The target was a response regulator receiver protein from Alphaproteobacteria: MSSDAPDRILIVEDEDNIALALSHVLKREGMEVSRATDGEAGLKAIRDTRPDLVLLDVMLPTMSGYEVCQAVRADRELAGIKILIMTARGNAMEQRKGLALGADGFIAKPFDLSKLLERTRALLAGEAESSNA

The starting design was a minibinder of 64 residues: PEEEEEREANLRFIRRVLEDIEEELRELERAASSGGGSSEEIKKLEKIYKALWKFYFRLLRERQ

Structure prediction before any mutation:
């Protein structure tokens, strides 16, 4: 049973063209997409708009994606928001760090667009990834 | 090293998205020939396509 309202996705990514590419892919799937350009703007947007899922790059100006994730999980009012961390550094240590900070999932670049969409839909449906590698 | 890893990951990701957009454009153009496509959607997608190609070539120049 699908929702009547589109899922709301926030992309936190400092490179305009990467955000443009991600936004295109997600909008094509019927999602409502917004974007923040750095970690502090991302955290503010999360607090202000309460998205259903955040696609969160680790390497951000001002505040890293890990710091954003930690801040979101420290706030009870935001605890239900799904976080999918994206990074070029997808080794097991980085995955353990992201999951330990409370991310719901982790995806390494480069990623298959179908896998990105599958992970996004799974998290929106309430499935979290384990830290097991 | 971290910047180079990020650039390489971005190059690979953007290449995949560009390939997908090319297929999307072909599908939309076929639909437009049959009267089912939207010229506004094609124009929007072409704008994205151009922007991402410019970015891709900029990243390539920065590698070497």
């Amino acid at each position: 049973m699908s929702s009547d309202a589109p899922d709301r996705i926030l992309i936190v990514e400092d490179e305009d063209n990467i955000a443009l590419a991600l936004s295109h892919v997600l909008k094509r799937e019927g999602m409502e997409v917004s974007r923040a350009t750095d970690g502090e703007a991302g955290l503010k947007a999360i607090r202000d708009t309460r998205p259903d899922l955040v696609l969160l790059d680790v390497m951000l100006p001002t505040m890293s994606g890990y710091e954003v994730c930690q801040a979101v999980r420290a706030d009870r009012e935001l605890a239900g928001i799904k976080i999918l961390i994206m990074t070029a550094r997808g080794n097991a240590m980085e995955q353990r760090k992201g999951l330990a900070l409370g991310a719901d999932g982790f995806i390494a670049k480069p990623f298959d667009l179908s896998k990105l969409l599958e992970r996004t839909r799974a998290l929106l449906a309430g499935e979290a990834e384990s830290s097991n590698a | 090293p971290e910047e180079e890893e990020e650039r390489e990951a971005n190059l690979r990701f953007i290449r995949r998205v560009l390939e997908d957009i090319e297929e999307e454009l072909r599908e939309l153009e076929r639909a437009a020939s049959s009267g089912g496509g939207s010229s506004e959607e094609i124009k929007k997608l072409e704008k994205i396509y151009k922007a991402l190609w410019k970015f891709y070539f900029r990243l390539l120049r920065e590698r070497q």

The site lay along a target helix bearing Asn17, Ile18, Leu20, Ala21, His24 and Arg28, and extended to the stretch from Lys109 to Leu113 and a loop holding Ala88 and Arg89. The binder's first helix ran across this surface, while its second met the target between Glu15 and His24. Every structure and outcome here was computed, not measured.

The first step put alanine in place of Arg12, a first-helix residue that had rested on target Pro110. Predicted affinity went up, and the change was kept. Ala12 made no steady contact at this stage, but binder Val17 now met target Val25, and binder Asp20 formed a salt bridge with target Arg28. Removing the long side chain may have let the helix settle more favorably.

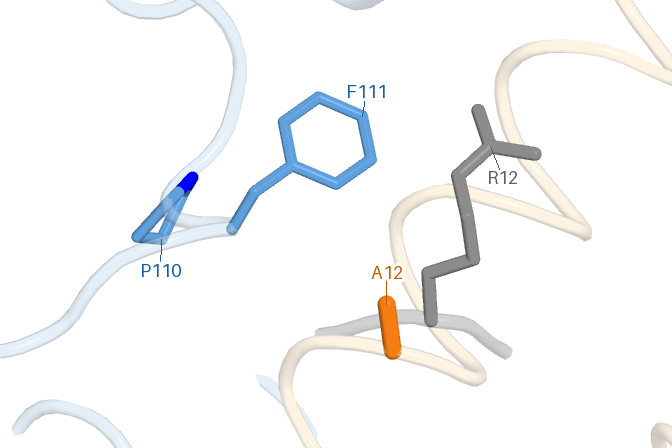
Alanine in place of Arg12, with the old side chain gray, the new one orange, and target Pro110 and Phe111 blue. Here and below, any dashes link polar atoms that lie close in one sampled model; the discussion ignores those that don't recur across predictions.

Next came histidine in place of Ala51, which had grazed target Asn17 and Leu20 from the second helix. The modelled binder became less sticky toward the target, so alanine stayed. Histidine brushed the same residues just as lightly, and the contacts did not explain the loss.

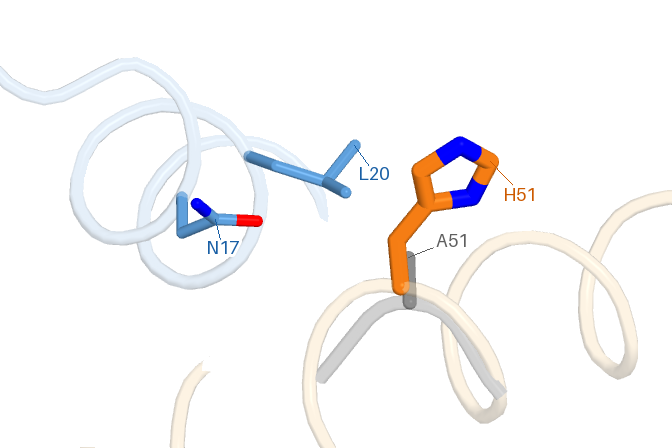
Histidine in place of Ala51, beside target Asn17 and Leu20.

Leucine was tried in place of Ala9, which had sat against target Lys109 from the first helix. It amounted to a downgrade in predicted binding and was dropped. The variant could not be placed on the target with confidence, perhaps because this spot had room only for a small side chain.

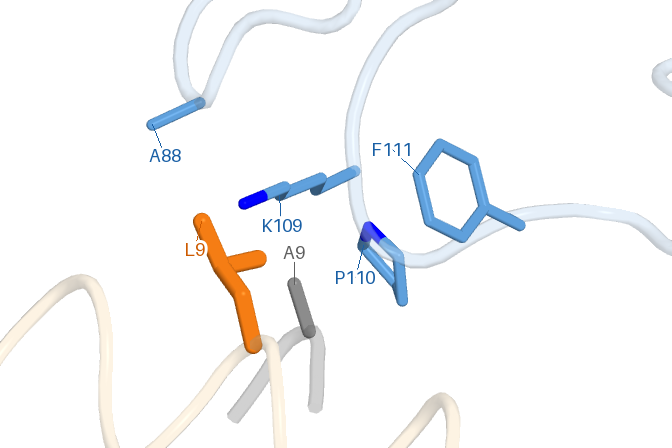
Leucine in place of Ala9, with target Ala88, Lys109, Pro110 and Phe111.

Glutamine then went in place of Ile14, a first-helix contact for target Ile18. Relative to the best design so far, the prediction strongly disfavored complex formation. No reliable arrangement of the pair emerged, suggesting that a polar amide was a poor substitute in this hydrophobic contact.

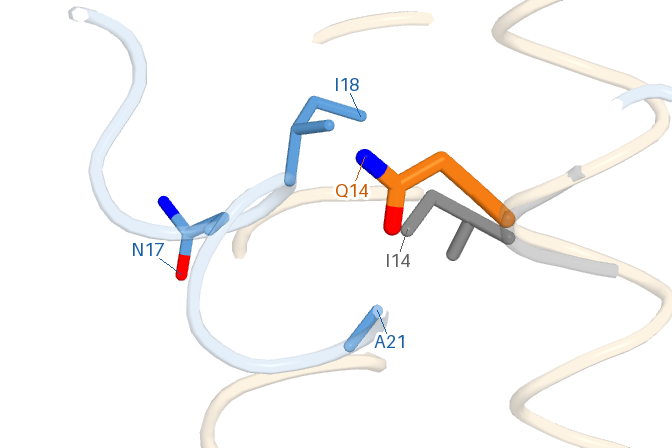
Glutamine in place of Ile14, laid onto the earlier design's pose, with target Asn17, Ile18 and Ala21.

Histidine in place of Ile14 altered the same contact with target Ile18. This variant was expected to bind far more weakly than the best design so far, and isoleucine remained. Its placement was also uncertain. Both replacements were more polar than isoleucine and differently shaped, so the position probably needed a snug aliphatic side chain.

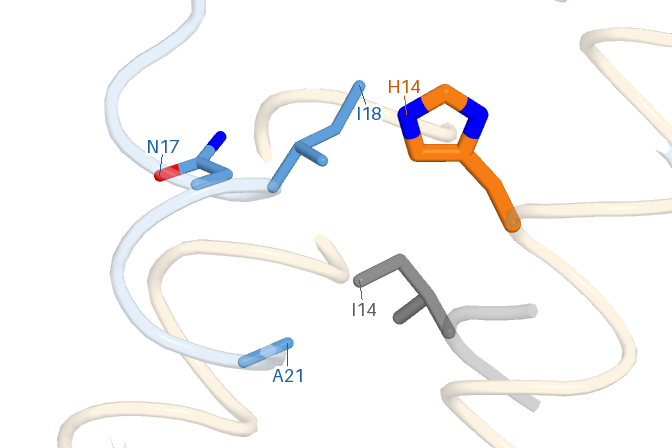
Histidine in place of Ile14, near target Asn17, Ile18 and Ala21.

The next step put alanine in place of Asn10, which had also leaned on target Ile18, one helical turn earlier. Computed affinity fell sharply, and the change was discarded. The model found no convincing way to seat the binder. A methyl group may have been too short to preserve the contact.

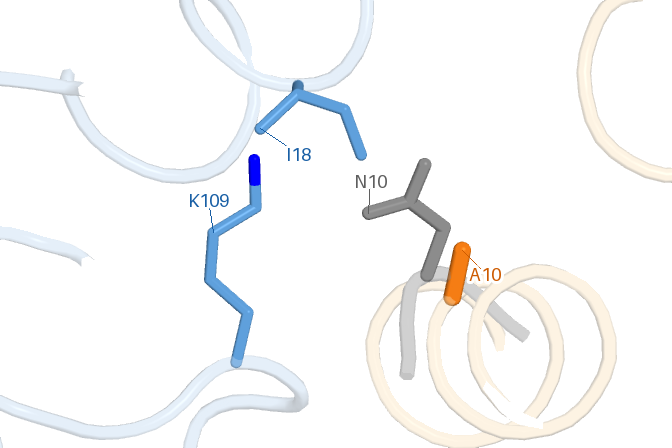
Alanine in place of Asn10, with target Ile18 and Lys109.

Glutamine was tried in place of Arg16, which had lain against target Leu113 from the first helix. It made the binder stickier in the prediction and was carried forward. Gln16 kept that contact and added hydrogen bonds to the backbone of target Phe111 and Leu113. An amide can both donate and accept hydrogen bonds, which likely suited this exposed piece of main chain.

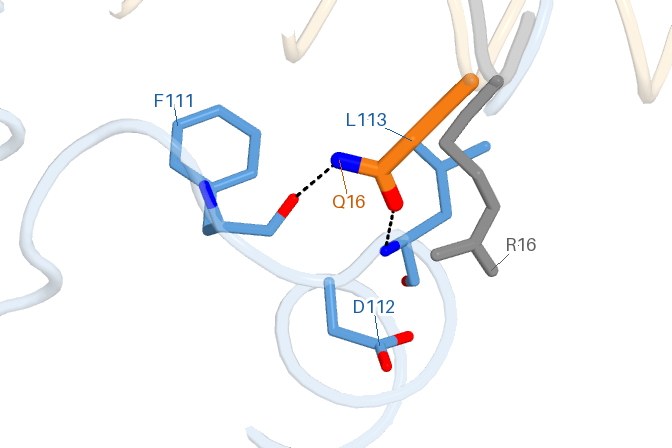
Glutamine in place of Arg16, beside target Phe111, Asp112 and Leu113.

Arginine went in place of Ser39, a second-helix residue with no lasting target contact. This was roughly neutral for predicted binding and was not retained. Arginine found no partner either, presumably because it lay too far from the interface.

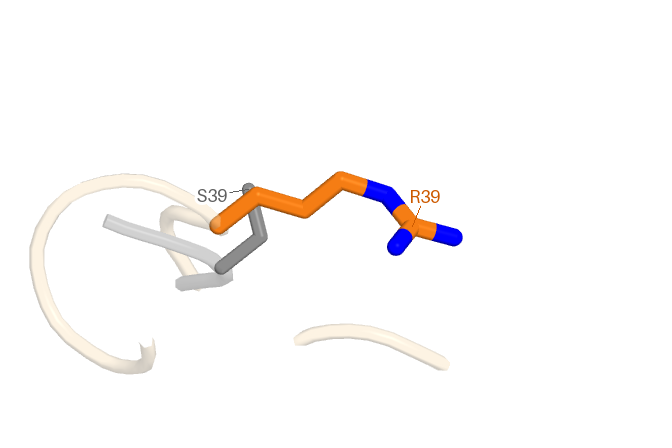
Arginine in place of Ser39, with no target residue near enough to draw.

Next came leucine in place of Asp20, the first-helix residue that now paired with target Arg28. Relative to the best design so far, the model favored complex formation, and the change was kept. Binder Leu20 rested against that arginine without a salt bridge. Arginine has a hydrocarbon stem as well as a charged tip, and covering it may have been worth more than the ion pair, especially as binder Glu24 already supplied a countercharge.

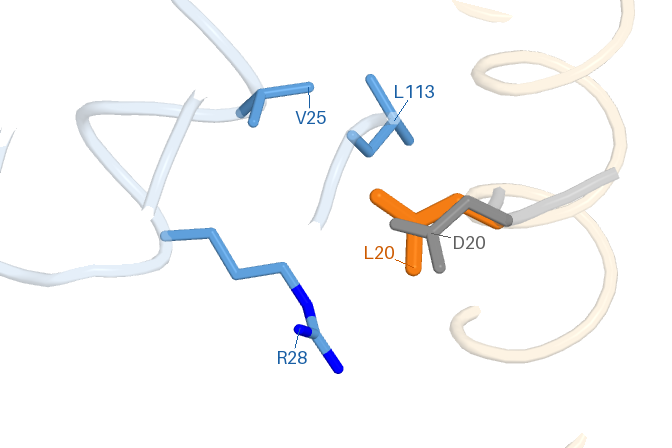
Leucine in place of Asp20, with target Val25, Arg28 and Leu113.

One step combined alanine in place of Glu2 with arginine in place of Glu5. Both glutamates, at the start of the first helix, had formed salt bridges with target Arg89. The variant and the best design so far were predicted to bind about equally, and neither change was adopted. Ala2 only skimmed target Arg89 and Arg5 had no stable partner, while binder Glu6 gained a salt bridge with target Lys109. That gain may have offset the losses, or the original bridges may have contributed little.

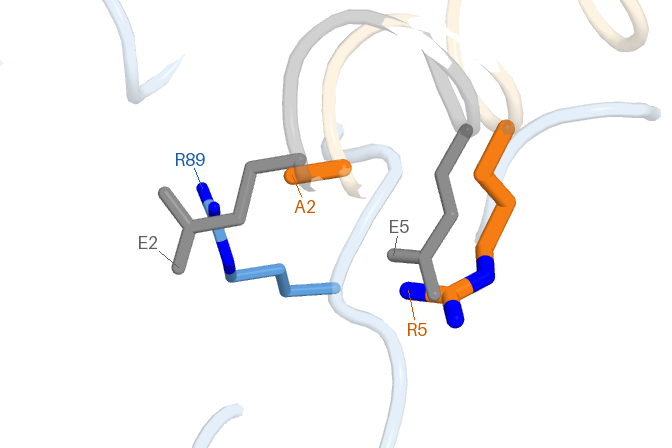
Alanine in place of Glu2 and arginine in place of Glu5, with target Arg89.

Lysine was then put in place of Asn10, the neighbor of target Ile18. Predicted affinity went down, so asparagine stayed. Lysine still touched Ile18, leaving the cause unclear. Together with the alanine result, this hinted that asparagine's moderate size and neutral polarity suited the position.

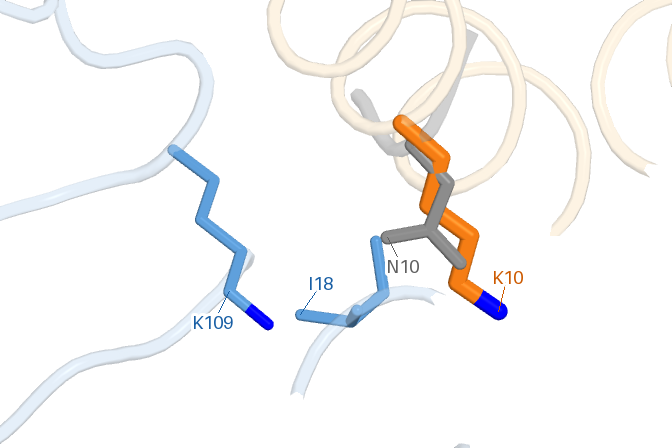
Lysine in place of Asn10, near target Ile18 and Lys109.

Arginine was tried in place of Glu24. This first-helix glutamate had hydrogen-bonded to target His24 and lain against target Arg28, forming a salt bridge with it. The modelled binder became far less sticky, and the change was dropped. No dependable complex emerged, plausibly because one positive charge now faced another.

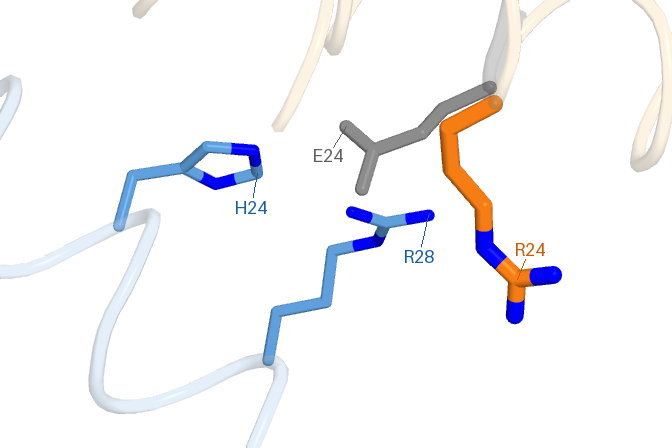
Arginine in place of Glu24, with target His24 and Arg28.

Glutamine in place of Glu24 addressed the same contacts with target His24 and Arg28. It was a large downgrade in predicted binding and was set aside. The hydrogen bond and the packing survived, but the salt bridge did not. Because glutamine is nearly the same shape as glutamate, this comparison pointed to the negative charge as the important feature.

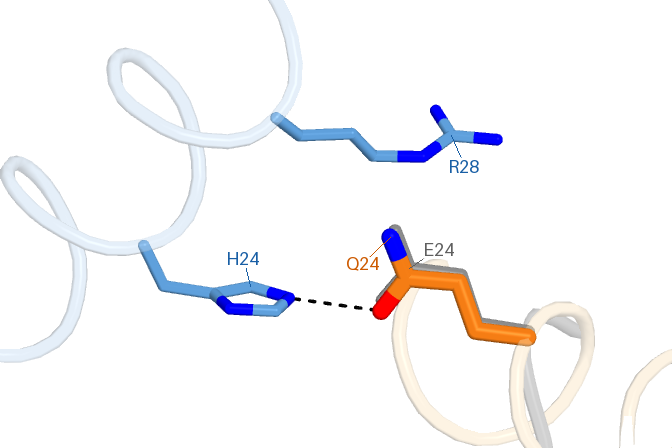
Glutamine in place of Glu24, beside target His24 and Arg28.

Threonine then went in place of Glu24, again opposite target His24 and Arg28. Relative to the best design so far, complex formation was computed to be much less favorable, and glutamate remained. Threonine lost the hydrogen bond and scarcely reached Arg28. It probably lacked both the charge and the length required.

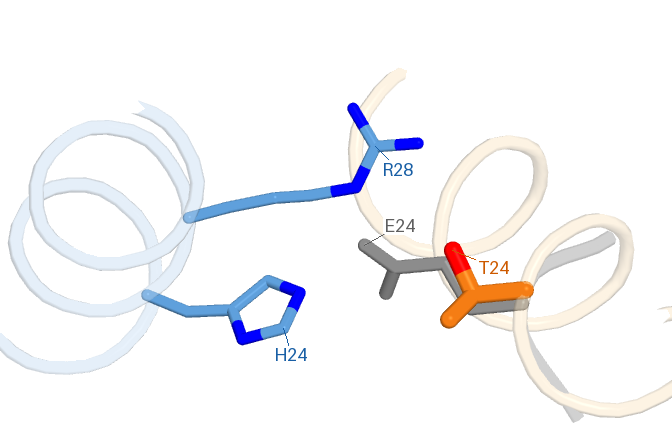
Threonine in place of Glu24, near target His24 and Arg28.

On the second helix, arginine was put in place of Phe55, whose ring had covered target Glu15, Asn17 and Ile18. The variant was expected to bind far more weakly and was discarded. Its position on the target was unresolved. Any attraction to target Glu15 apparently could not replace the broad nonpolar face of the ring.

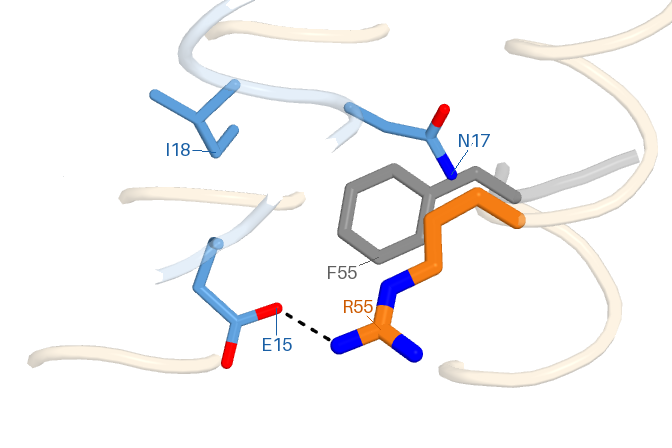
Arginine in place of Phe55, with target Glu15, Asn17 and Ile18.

Next came isoleucine in place of Leu52, which had touched target Asn17 and Ala21 from the same helix. Predicted affinity dropped steeply, so leucine stayed. Ile52 kept target Ala21 but exchanged Asn17 for target Leu20. The two side chains are isomers, so shape was the likely cause: isoleucine branches nearer the backbone and fills space differently.

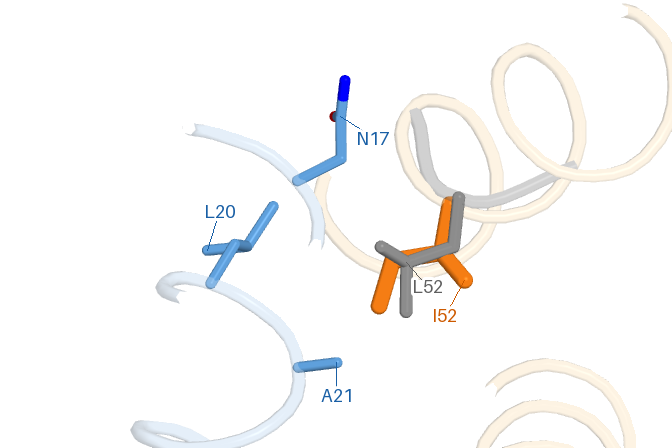
Isoleucine in place of Leu52, beside target Asn17, Leu20 and Ala21.

Another step paired arginine in place of Glu5 with isoleucine in place of Phe13. On the first helix, Glu5 had bridged to target Arg89, and Phe13 had nestled among target Ile18, Ala21, Leu22, Phe111 and Leu113. Together the changes made the binder stickier in the model, and both were kept. Arg5 now lay against target Ala88, and Ile13 against target Lys109 and Phe111. The smaller hydrophobic residue may have eased the fit, but neither change was tested alone, so neither could take the credit.

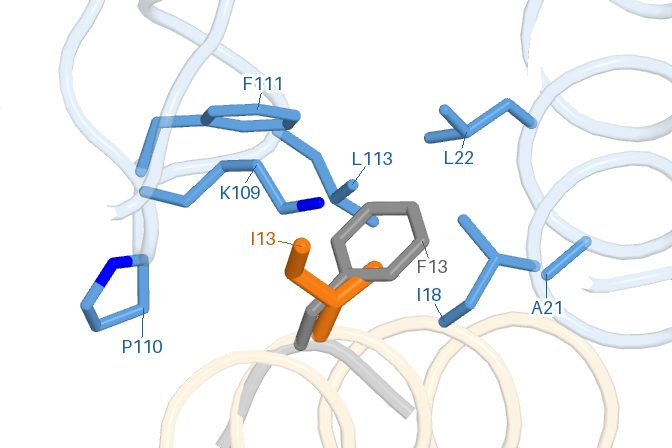
Isoleucine in place of Phe13, among target Ile18, Ala21, Leu22, Lys109, Pro110, Phe111 and Leu113.

Aspartate was tried in place of Arg30, late in the first helix and without a steady target partner. The change was about neutral for computed binding and was left out. Aspartate also made no lasting contact, which probably explained why reversing the charge mattered so little.

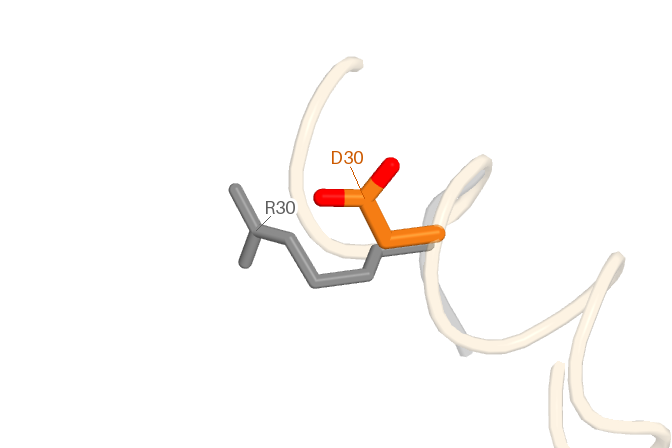
Aspartate in place of Arg30, with no target residue close enough to show.

Asparagine in place of Arg5 came together with glutamate in place of Gln16. Arg5 had touched target Ala88, while Gln16 had rested on target Asp112 and Leu113 and hydrogen-bonded to the backbone of Phe111 and Leu113. Relative to the best design so far, the prediction strongly disfavored the complex, and both changes were dropped. Asn5 hardly reached Ala88. Glu16 kept its other contacts but lost the bond to Phe111 and brought a negative charge close to Asp112. Repulsion was a plausible contributor, although the two changes could not be separated.

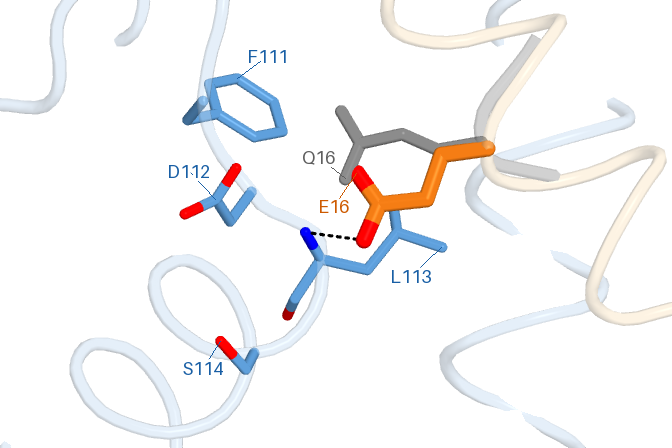
Glutamate in place of Gln16, with target Phe111, Asp112, Leu113 and Ser114.

The best design overall carried Arg5, Ala12, Ile13, Gln16 and Leu20. Its interface was modelled with confidence, and it was predicted to bind far better than the start.

Its sequence was: PEEEREREANLAIIRQVLELIEEELRELERAASSGGGSSEEIKKLEKIYKALWKFYFRLLRERQ

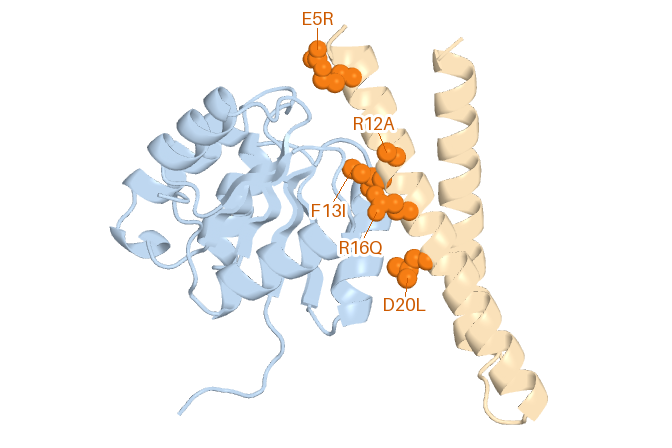
The final complex, with the target pale blue, the binder pale orange, and side chains that differ from the start as orange spheres.

Taken together, the predictions favored a closely fitted hydrophobic center. Binder Ile14 and the aromatic Phe55 covered target Ile18, with the neutral Asn10 alongside, and binder Leu52 met target Asn17 and Ala21. Small residues were preferred at binder positions 9 and 12, near target Pro110, and at 51. Ile13 and Arg5 were supported only as a pair.

Around that center, the predictions favored glutamate at binder position 24 for target His24 and Arg28, leucine at 20 against the same arginine, and a neutral amide at 16 for the target backbone. They disfavored polar or charged replacements for binder Ile14 and Phe55, added bulk at 9, earlier branching at 52, loss of the charge at 24 and, less certainly, an acid beside target Asp112.